Mutating a minibinder against a bacterial TetR-type protein

The target is a bacterial HTH tetR-type domain-containing protein: MSEPRLLPLLDAPHPERRDAARNREALLLAAQRLVDHCGVDGVTMDAVAHEAGVGKGTVFRRFVSREGLMAALLNFSETEWQAAVMSGPPPLGPGAEPWDRLMAFGRSRLETTIKHADLIRHAGRAGSRSFAAYSFVAMHVRYLLGELHVTGDLPLLATALMAPLEAPILDQQVRIEGLDVDRVYAGWVDLARRVVRSP

The starting binder has 87 residues: DIEELVKKFLDHKKDVIKKSIKKAKKLIKEWKKATKEGNEERLKELKKEMKEFIVQVKEQVKQLKFFGEPIFELIVFEIKKKFFKDD

Predicted complex (target, then binder):
């Protein structure tokens, strides 16, 4: 009889739910500051609690483990990036030519992934991109390929353009092999150009 | 998990609408102010900004429609699986 009506949300303490969401965001912003200032190694449950001005138990209840905290921070960053894609300034956001948007996508994805490489490694399996997040990015690339009048299997071509920008590949190329970031990007641009030009 | 994908799509749709309305209100307010002041240079700038905004909104709507189609197909697929199990 407890149906999925809005009554639980309306009867549930709105201030408590909004306070919980704001508390979680505040903790993630504190964690982000710690990453920026101290690097990923400086981000511990205790350090986040201290930075946010809350008890250690609060951080533990929200994220359960350091790996959970890292995964949540990655998801927070991914959500902000996707908002930039949907409603941010061109060329990453709408209002630019599809080719310019695709080029901005490639640069932004590459740079974001490199900046968060340590965070991605520390998040382990919990840091894997969810089906929903992956599907969103894939739909975006597929949309741009359609706007560029690319023929063929657009979903699989979109996947082919996303794959070189995944964290394990970029970590291998940039951190381990020491390849220049601009060279890696230029290679991706070359791939994208071939996909778009190929009938 | 299709529920998470639907929620993510709806959240982005809401954000796009909210930001577009806020931007439109801001442009209208600035147009009214520049008109009262007789600021011809600002009016010229605002006309350009309004044209760019319209282009941006049209693309946002087009992209949102494009996203909705695959999501709808996934929902239909899951419904068909529930009603037409081969067991």
């Amino acid at each position: 009889m407890s149906e999925p009506r809005l009554l639980p949300l309306l009867d549930a303490p709105h201030p408590e739910r909004r306070d919980a969401a704001r508390n979680r965001e505040a903790l993630l912003l504190a964690a982000q500051r710690l990453v920026d200032h101290c690097g990923v190694d400086g981000v511990t449950m205790d350090a986040v609690a201290h930075e946010a001005g809350v008890g250690k138990g609060t951080v533990f209840r929200r994220f359960v483990s350091r790996e959970g905290l890292m995964a949540a921070l990655l998801n927070f960053s991914e959500t902000e990036w996707q908002a930039a894609v949907m409603s941010g300034p061109p060329p990453l956001g709408p209002g630019a030519e599809p080719w310019d948007r695709l080029m901005a996508f490639g640069r932004s994805r590459l740079e974001t992934t490199i900046k968060h490489a340590d965070l991605i490694r520390h998040a382990g399996r919990a840091g894997s991109r969810s089906f929903a997040a992956y599907s969103f990015v894939a739909m975006h690339v597929r949309y741009l390929l359609g706007e560029l009048h690319v023929t063929g299997d657009l979903p699989l071509l979109a996947t082919a353009l996303m794959a070189p920008l995944e964290a394990p590949i970029l970590d291998q190329q940039v951190r381990i092999e020491g390849l220049d970031v601009d060279r890696v990007y230029a290679g991706w641009v070359d791939l994208a150009r071939r996909v778009v030009r190929s009938p | 998990d299709i529920e998470e994908l639907v929620k993510k799509f709806l959240d982005h749709k809401k954000d796009v609408i909210k930001k577009s309305i806020k931007k439109a209100k801001k442009l209208i307010k600035e147009w009214k102010k520049a008109t009262k002041e007789g600021n011809e240079e600002r009016l010229k700038e605002l006309k350009k900004e309004m044209k760019e905004f319209i282009v941006q909104v049209k693309e946002q709507v087009k992209q949102l429609k494009f996203f909705g189609e695959p999501i709808f197909e996934l929902i239909v697929f899951e419904i068909k699986k529930k009603f037409f199990k081969d067991d």

The site is largely helical. Target Met86, Phe131, Phe136, Met139 and Tyr143 offer nonpolar surface, alongside polar Gln82, Ser87 and His140, charged Arg101, Arg142 and Glu147, and a loop carrying Pro94 and Gly95. The binder meets them with its first two helices. All structures and binding effects are computed, and none has been checked by experiment.

Each candidate mutates the reference, the best binder so far, and is compared with it. Mutations carry forward only when a candidate becomes the reference.

Problem: Binder Asp1 grazes target Phe131. What does D1G do?

Solution: Predicted binding is improved, and this candidate becomes the reference. Gly1 only brushes target Phe131 and Ala132, so contacts explain little; removing a charge beside nonpolar surface may help.

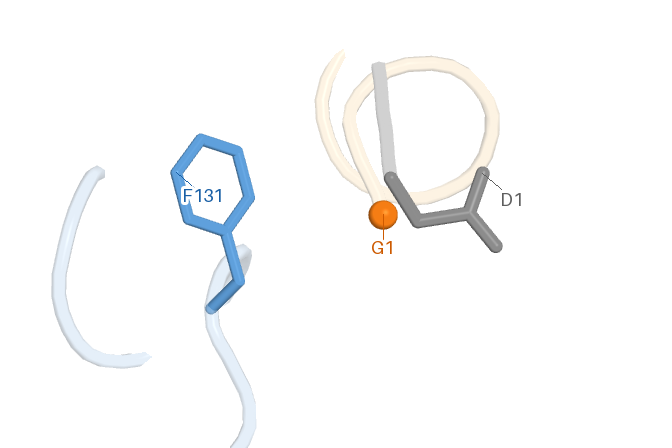
D1G near target Phe131, with the old side chain gray, the new orange and target residues blue. Throughout, dashed lines are the polar contacts of just the one model drawn; the text counts only contacts that most of the models share.

Problem: Binder Leu64 rests on target Met86, and binder Phe67 on target Met86, Phe136, Met139 and His140. How does L64W+F67T fare?

Solution: It is predicted to destabilize the complex greatly, and no reliable pose emerges. Tryptophan may crowd the interface, while small, polar threonine may leave nonpolar surface uncovered.

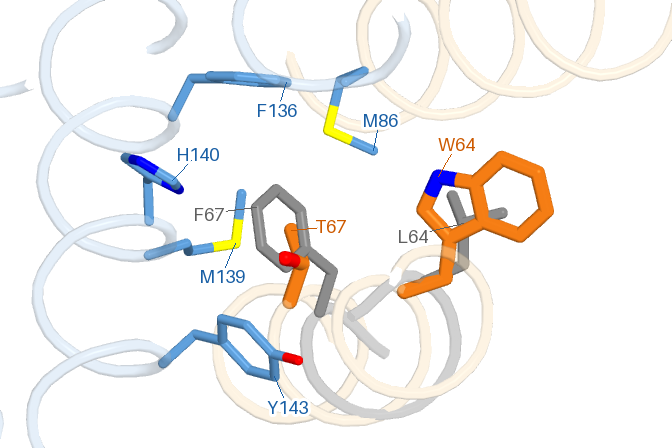
L64W+F67T laid onto the reference pose, with target Met86, Phe136, Met139 and His140.

Problem: Binder Asp15 skims target Ser87, binder Gln56 packs against target Pro94 and hydrogen-bonds to its backbone, and binder Ile71 meets target Met139. What follows from D15N+Q56A+I71V?

Solution: Predicted binding is sharply reduced. The binder cannot be placed confidently, though shortening the side chains at 56 and 71 plausibly costs packing.

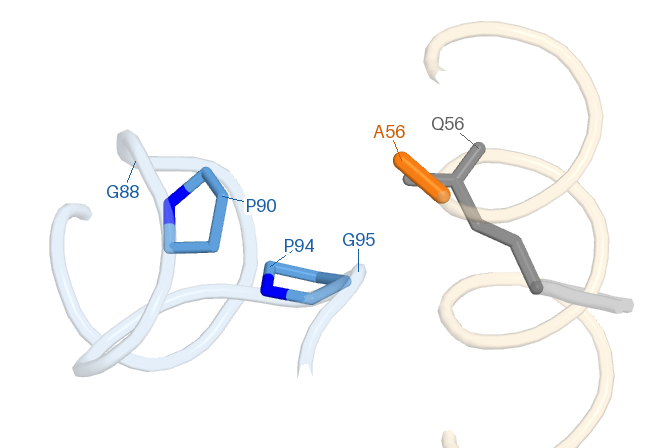
Q56A beside target Pro94 and Gly95.

Problem: Binder Glu4 lies against target Ala132, and binder Phe67 covers the patch around target Phe136. What about E4K+F67I?

Solution: Predicted binding is essentially unchanged. Lys4 scarcely reaches target Ala132. Ile67 keeps target Met86, Phe136 and Met139 but loses His140, while binder Phe9 gains target Phe136. Another hydrophobic side chain can apparently serve at 67.

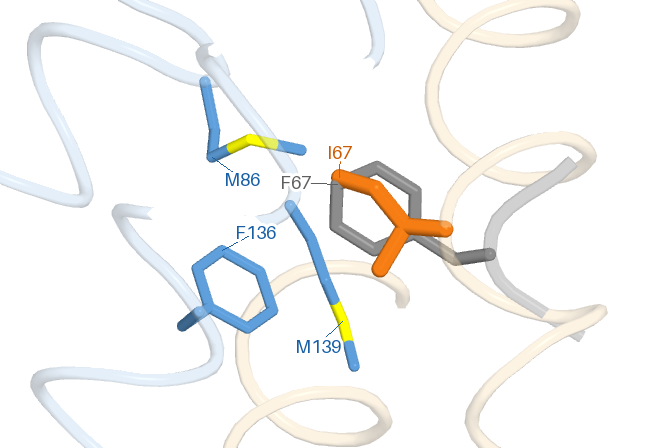
F67I overlaid in the new pose, with target Met86, Phe136 and Met139.

Problem: Binder Gly1 brushes target Phe131 and Ala132, and binder Pro70 contacts target Met139. What does G1F+P70W change?

Solution: The pair is predicted to be tolerated, without gain. Phe1 packs against target Phe131, and Trp70 against target Ser135 and Met139. Binder Gln63 and Phe67 lose contacts with target His140, perhaps offsetting the added packing.

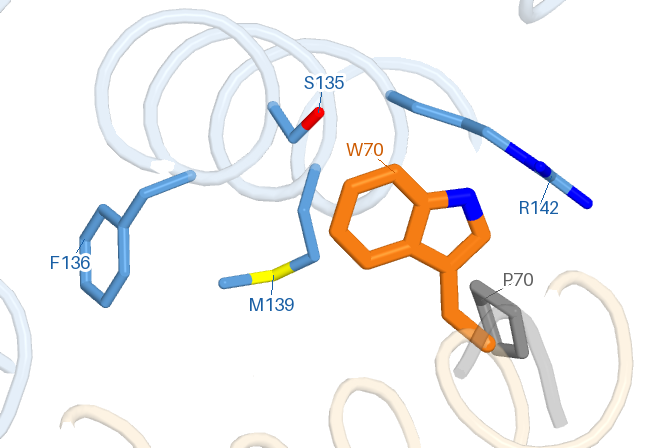
P70W overlaid in the new pose, with target Ser135 and Met139.

Problem: Binder Glu4 and Leu74 touch target Ala132 and Phe131, respectively. Binder Glu59 forms a salt bridge with target Arg101 and a hydrogen bond to the target Gly95 backbone. How does E4W+E59Q+L74F do?

Solution: It is predicted to be severely damaging, leaving no dependable pose. Neutral glutamine cannot keep the salt bridge, a plausible cause, although either new aromatic residue could contribute.

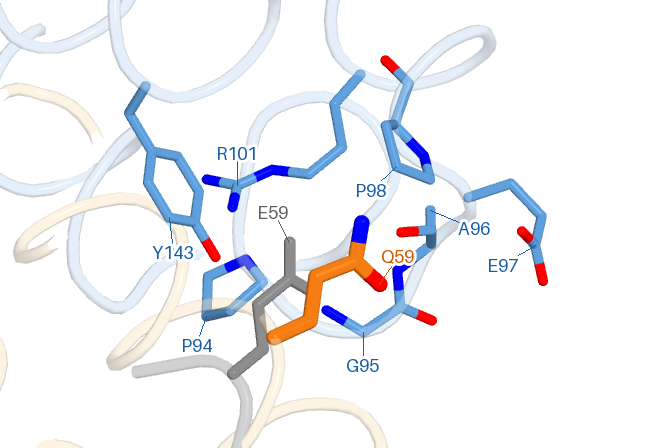
E59Q laid onto the reference pose, with target Pro94, Gly95 and Arg101.

Problem: Binder Phe66 leans on target Arg142 and Tyr143. What is the effect of F66S?

Solution: The mutation is predicted to boost binding and enters the reference. Ser66 retains only target Tyr143. Contacts alone do not explain the gain, but the ring may have crowded its neighbors.

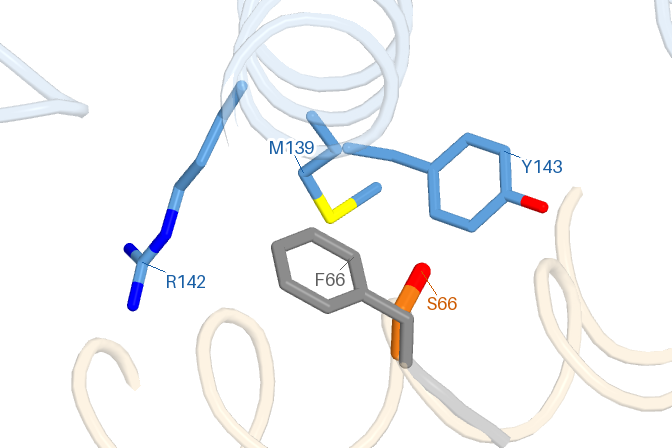
F66S with target Met139, Arg142 and Tyr143.

Problem: Binder Val16 touches target Met86, binder Gln56 holds target Pro94, and binder Glu73 pairs with target Arg142. What comes of V16I+Q56N+E73Q?

Solution: Predicted binding is reduced. Ile16 still meets target Met86, but the shorter Asn56 hardly reaches the target loop and Gln73 loses the salt bridge. Either loss could matter.

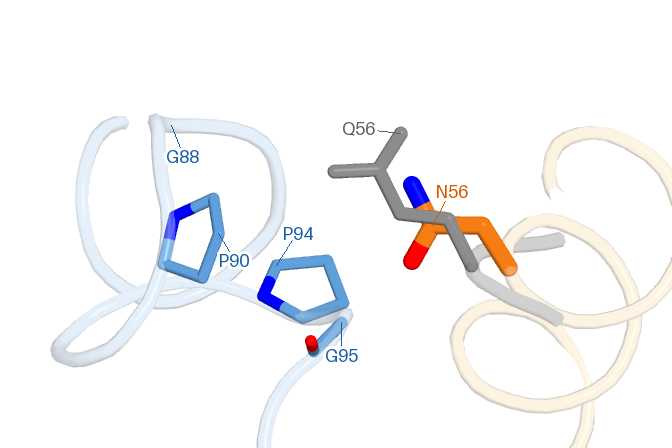
Q56N beside target Pro94 and Gly95.

Problem: Binder Glu4, Ile71 and Leu74 contact target Ala132, Met139 and Phe131, respectively. How does E4A+I71V+L74Y compare?

Solution: This candidate is predicted to diminish binding. Val71 and Tyr74 keep their partners, but Ala4 only grazes its own, binder Leu5 loses target Ala132 and Ser135, and binder Lys8 loses a hydrogen bond to target Thr79. The first helix may sit less snugly.

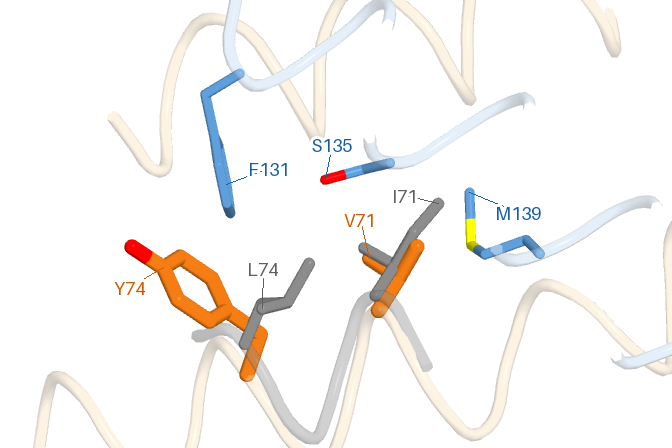
I71V+L74Y with target Phe131, Ser135 and Met139.

Problem: Binder Glu59 pairs with target Arg101, while binder Gln63 hydrogen-bonds to target Arg101 and His140 and touches Tyr143. What does E59Y+Q63K do?

Solution: It is predicted to be very harmful, and the pose becomes uncertain. Removing an acid while adding lysine near target Arg101 probably turns attraction into repulsion.

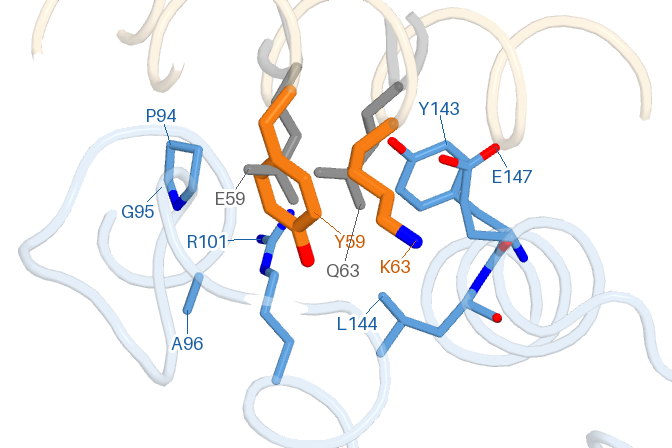
E59Y+Q63K laid onto the reference pose, with target Arg101, Tyr143 and Glu147.

Problem: Binder Ile71 sits against target Met139. What does I71V do alone?

Solution: Predicted binding is reduced. Val71 still reaches target Met139, while binder Gln56 loses its hydrogen bond to target Pro94. With one carbon fewer, valine probably packs less fully, which may also have burdened the earlier candidates carrying it.

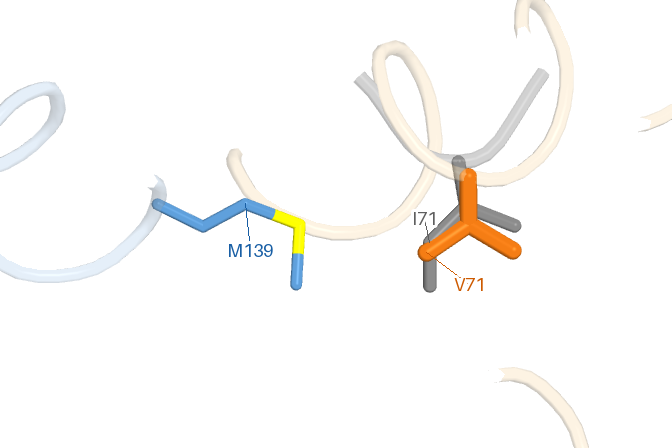
I71V with target Met139.

Problem: Binder Leu74 rests on target Phe131. Does L74I matter?

Solution: The swap is predicted to be harmless but brings no gain. Ile74 keeps the contact, suggesting that exact shape matters little here.

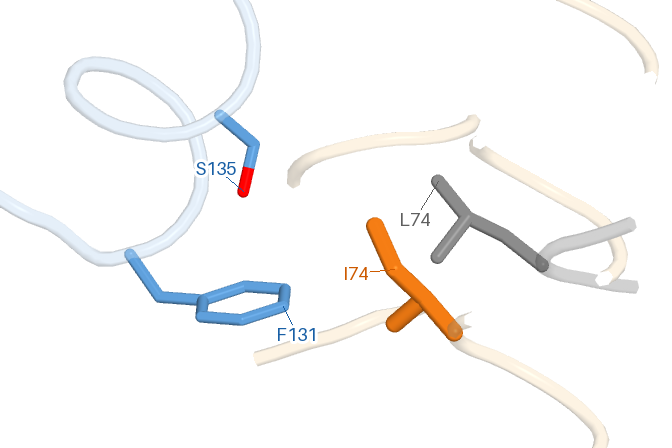
L74I with target Phe131 and Ser135.

Problem: Binder His12 hydrogen-bonds to target Gln82 and touches target Ala83, Met86 and Phe136. Binder Gln63 bonds to target Arg101 and His140, and binder Leu74 meets target Phe131. What results from H12W+Q63M+L74K?

Solution: Together they are predicted to stabilize the complex, giving a new reference. Trp12 keeps the hydrogen bond and adds target Met139. Met63 trades hydrogen bonds for packing across target Met86, His140 and Tyr143, and Lys74 still meets target Phe131. Fuller nonpolar coverage may outweigh the lost bonds, though no mutation can be credited alone.

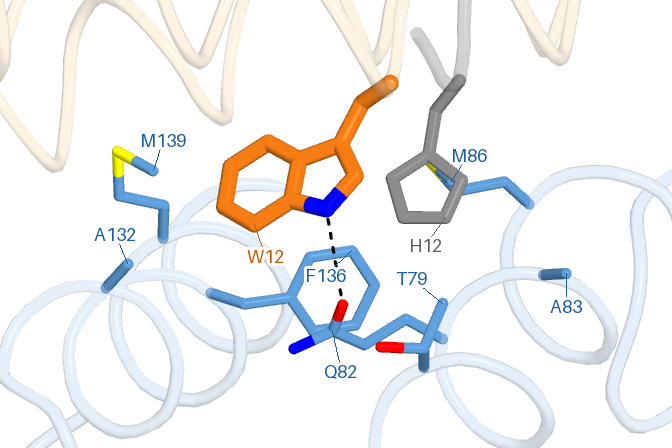
H12W with target Gln82, Met86, Phe136 and Met139.

Problem: Binder Val16 contacts target Met86, binder Lys19 skims target Ala83 and Ser87, and binder Glu73 pairs with target Arg142. What about V16I+K19W+E73I?

Solution: The combination is predicted to be harmful. Trp19 gains packing and a backbone hydrogen bond at target Ser87, and Ile16 keeps its partner, but Ile73 drops the salt bridge. That loss is a likely cause, although both candidates removing it also carry V16I.

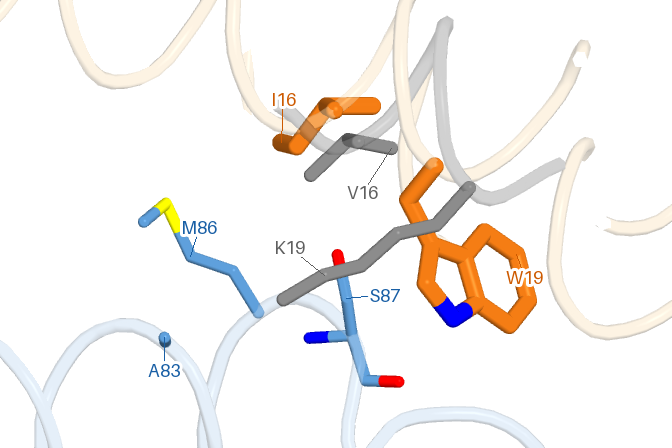
V16I+K19W with target Ala83, Met86 and Ser87.

Problem: Binder Glu59 engages target Pro94, Gly95 and Arg101. How does E59D fare?

Solution: Predicted binding is about the same. Asp59 keeps these partners, salt bridge included, and adds hydrogen bonding to target Tyr143. Charge seems more important than length.

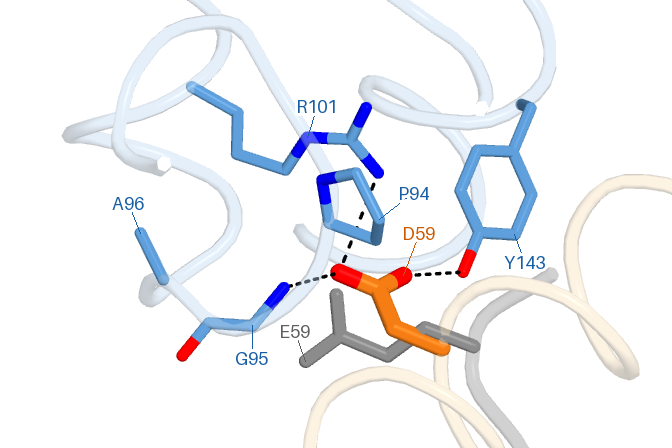
E59D with target Pro94, Gly95, Arg101 and Tyr143.

Problem: Binder Leu10 has no lasting contact with the target. What does L10K do?

Solution: Predicted binding is effectively unchanged. Lys10 also stays clear of the target, which probably explains why.

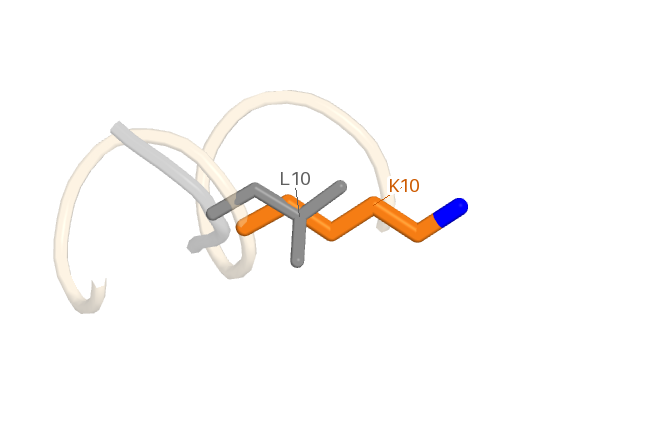
L10K, with no target residue near enough to draw.

Problem: Binder Phe67 contacts target Phe136, Met139 and His140, and binder Pro70 contacts target Met139 and Arg142. What follows from F67Y+P70V?

Solution: The pair is predicted to be advantageous and joins the reference. Both positions keep their partners, and Tyr67 adds a hydrogen bond to target His140, though some contacts elsewhere lapse. The hydroxyl may help, as may removing a proline from the helix; their shares are unresolved.

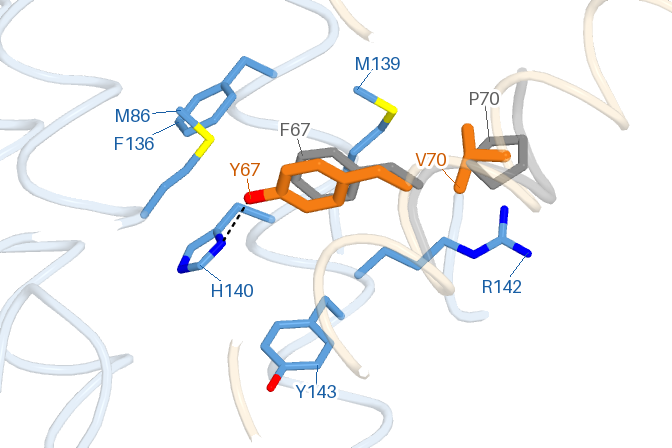
F67Y+P70V with target Phe136, Met139, His140 and Arg142.

Problem: Binder Asp15 lightly touches target Ala83. What is the effect of D15S?

Solution: It is predicted to be tolerated, without benefit. Ser15 makes no stable contact, suggesting that this position contributes little.

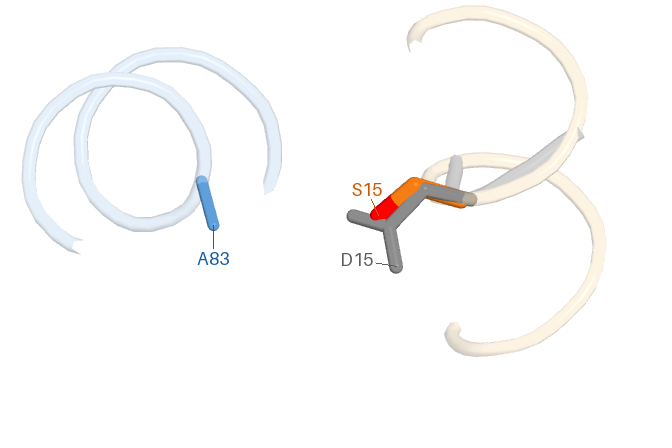
D15S near target Ala83.

The best design carries D1G+H12W+Q63M+F66S+F67Y+P70V+L74K, and its predicted binding is greatly improved over the start, with a confidently modeled interface: GIEELVKKFLDWKKDVIKKSIKKAKKLIKEWKKATKEGNEERLKELKKEMKEFIVQVKEQVKMLKSYGEVIFEKIVFEIKKKFFKDD

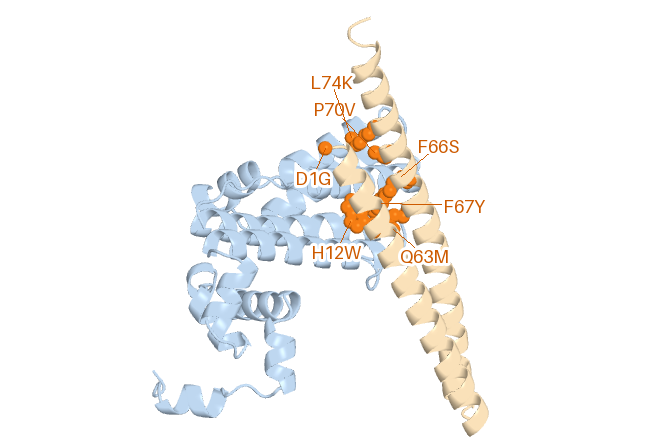
The final complex, with the target pale blue, the binder pale orange and side chains that differ from the start as orange spheres.

The predictions favor hydrophobic coverage of target Met86, Phe136, Met139 and Tyr143, supplied by binder Trp12, Val16, Met63, Tyr67, Val70 and Ile71. Rings that also hydrogen-bond appear well suited to binder positions 12 and 67, where they reach target Gln82 and His140. Binder Leu5 extends the packing to target Phe131. Size is not always rewarded: single mutations favor glycine over aspartate at 1 and serine over phenylalanine at 66, but isoleucine over valine at 71.

Around this core, the favored designs keep an acid at binder 59 for target Arg101, glutamate at 73 for target Arg142, lysine at 62 for target Glu147, and glutamines at 56 and 60 against target Pro94. Binder positions 10, 15 and 74 allow some variation. The predictions argue against trimming binder Ile71 and, less certainly because the mutations come in groups, against neutralizing either acid, shortening binder Gln56, placing lysine at 63, or combining tryptophan at 64 with threonine at 67.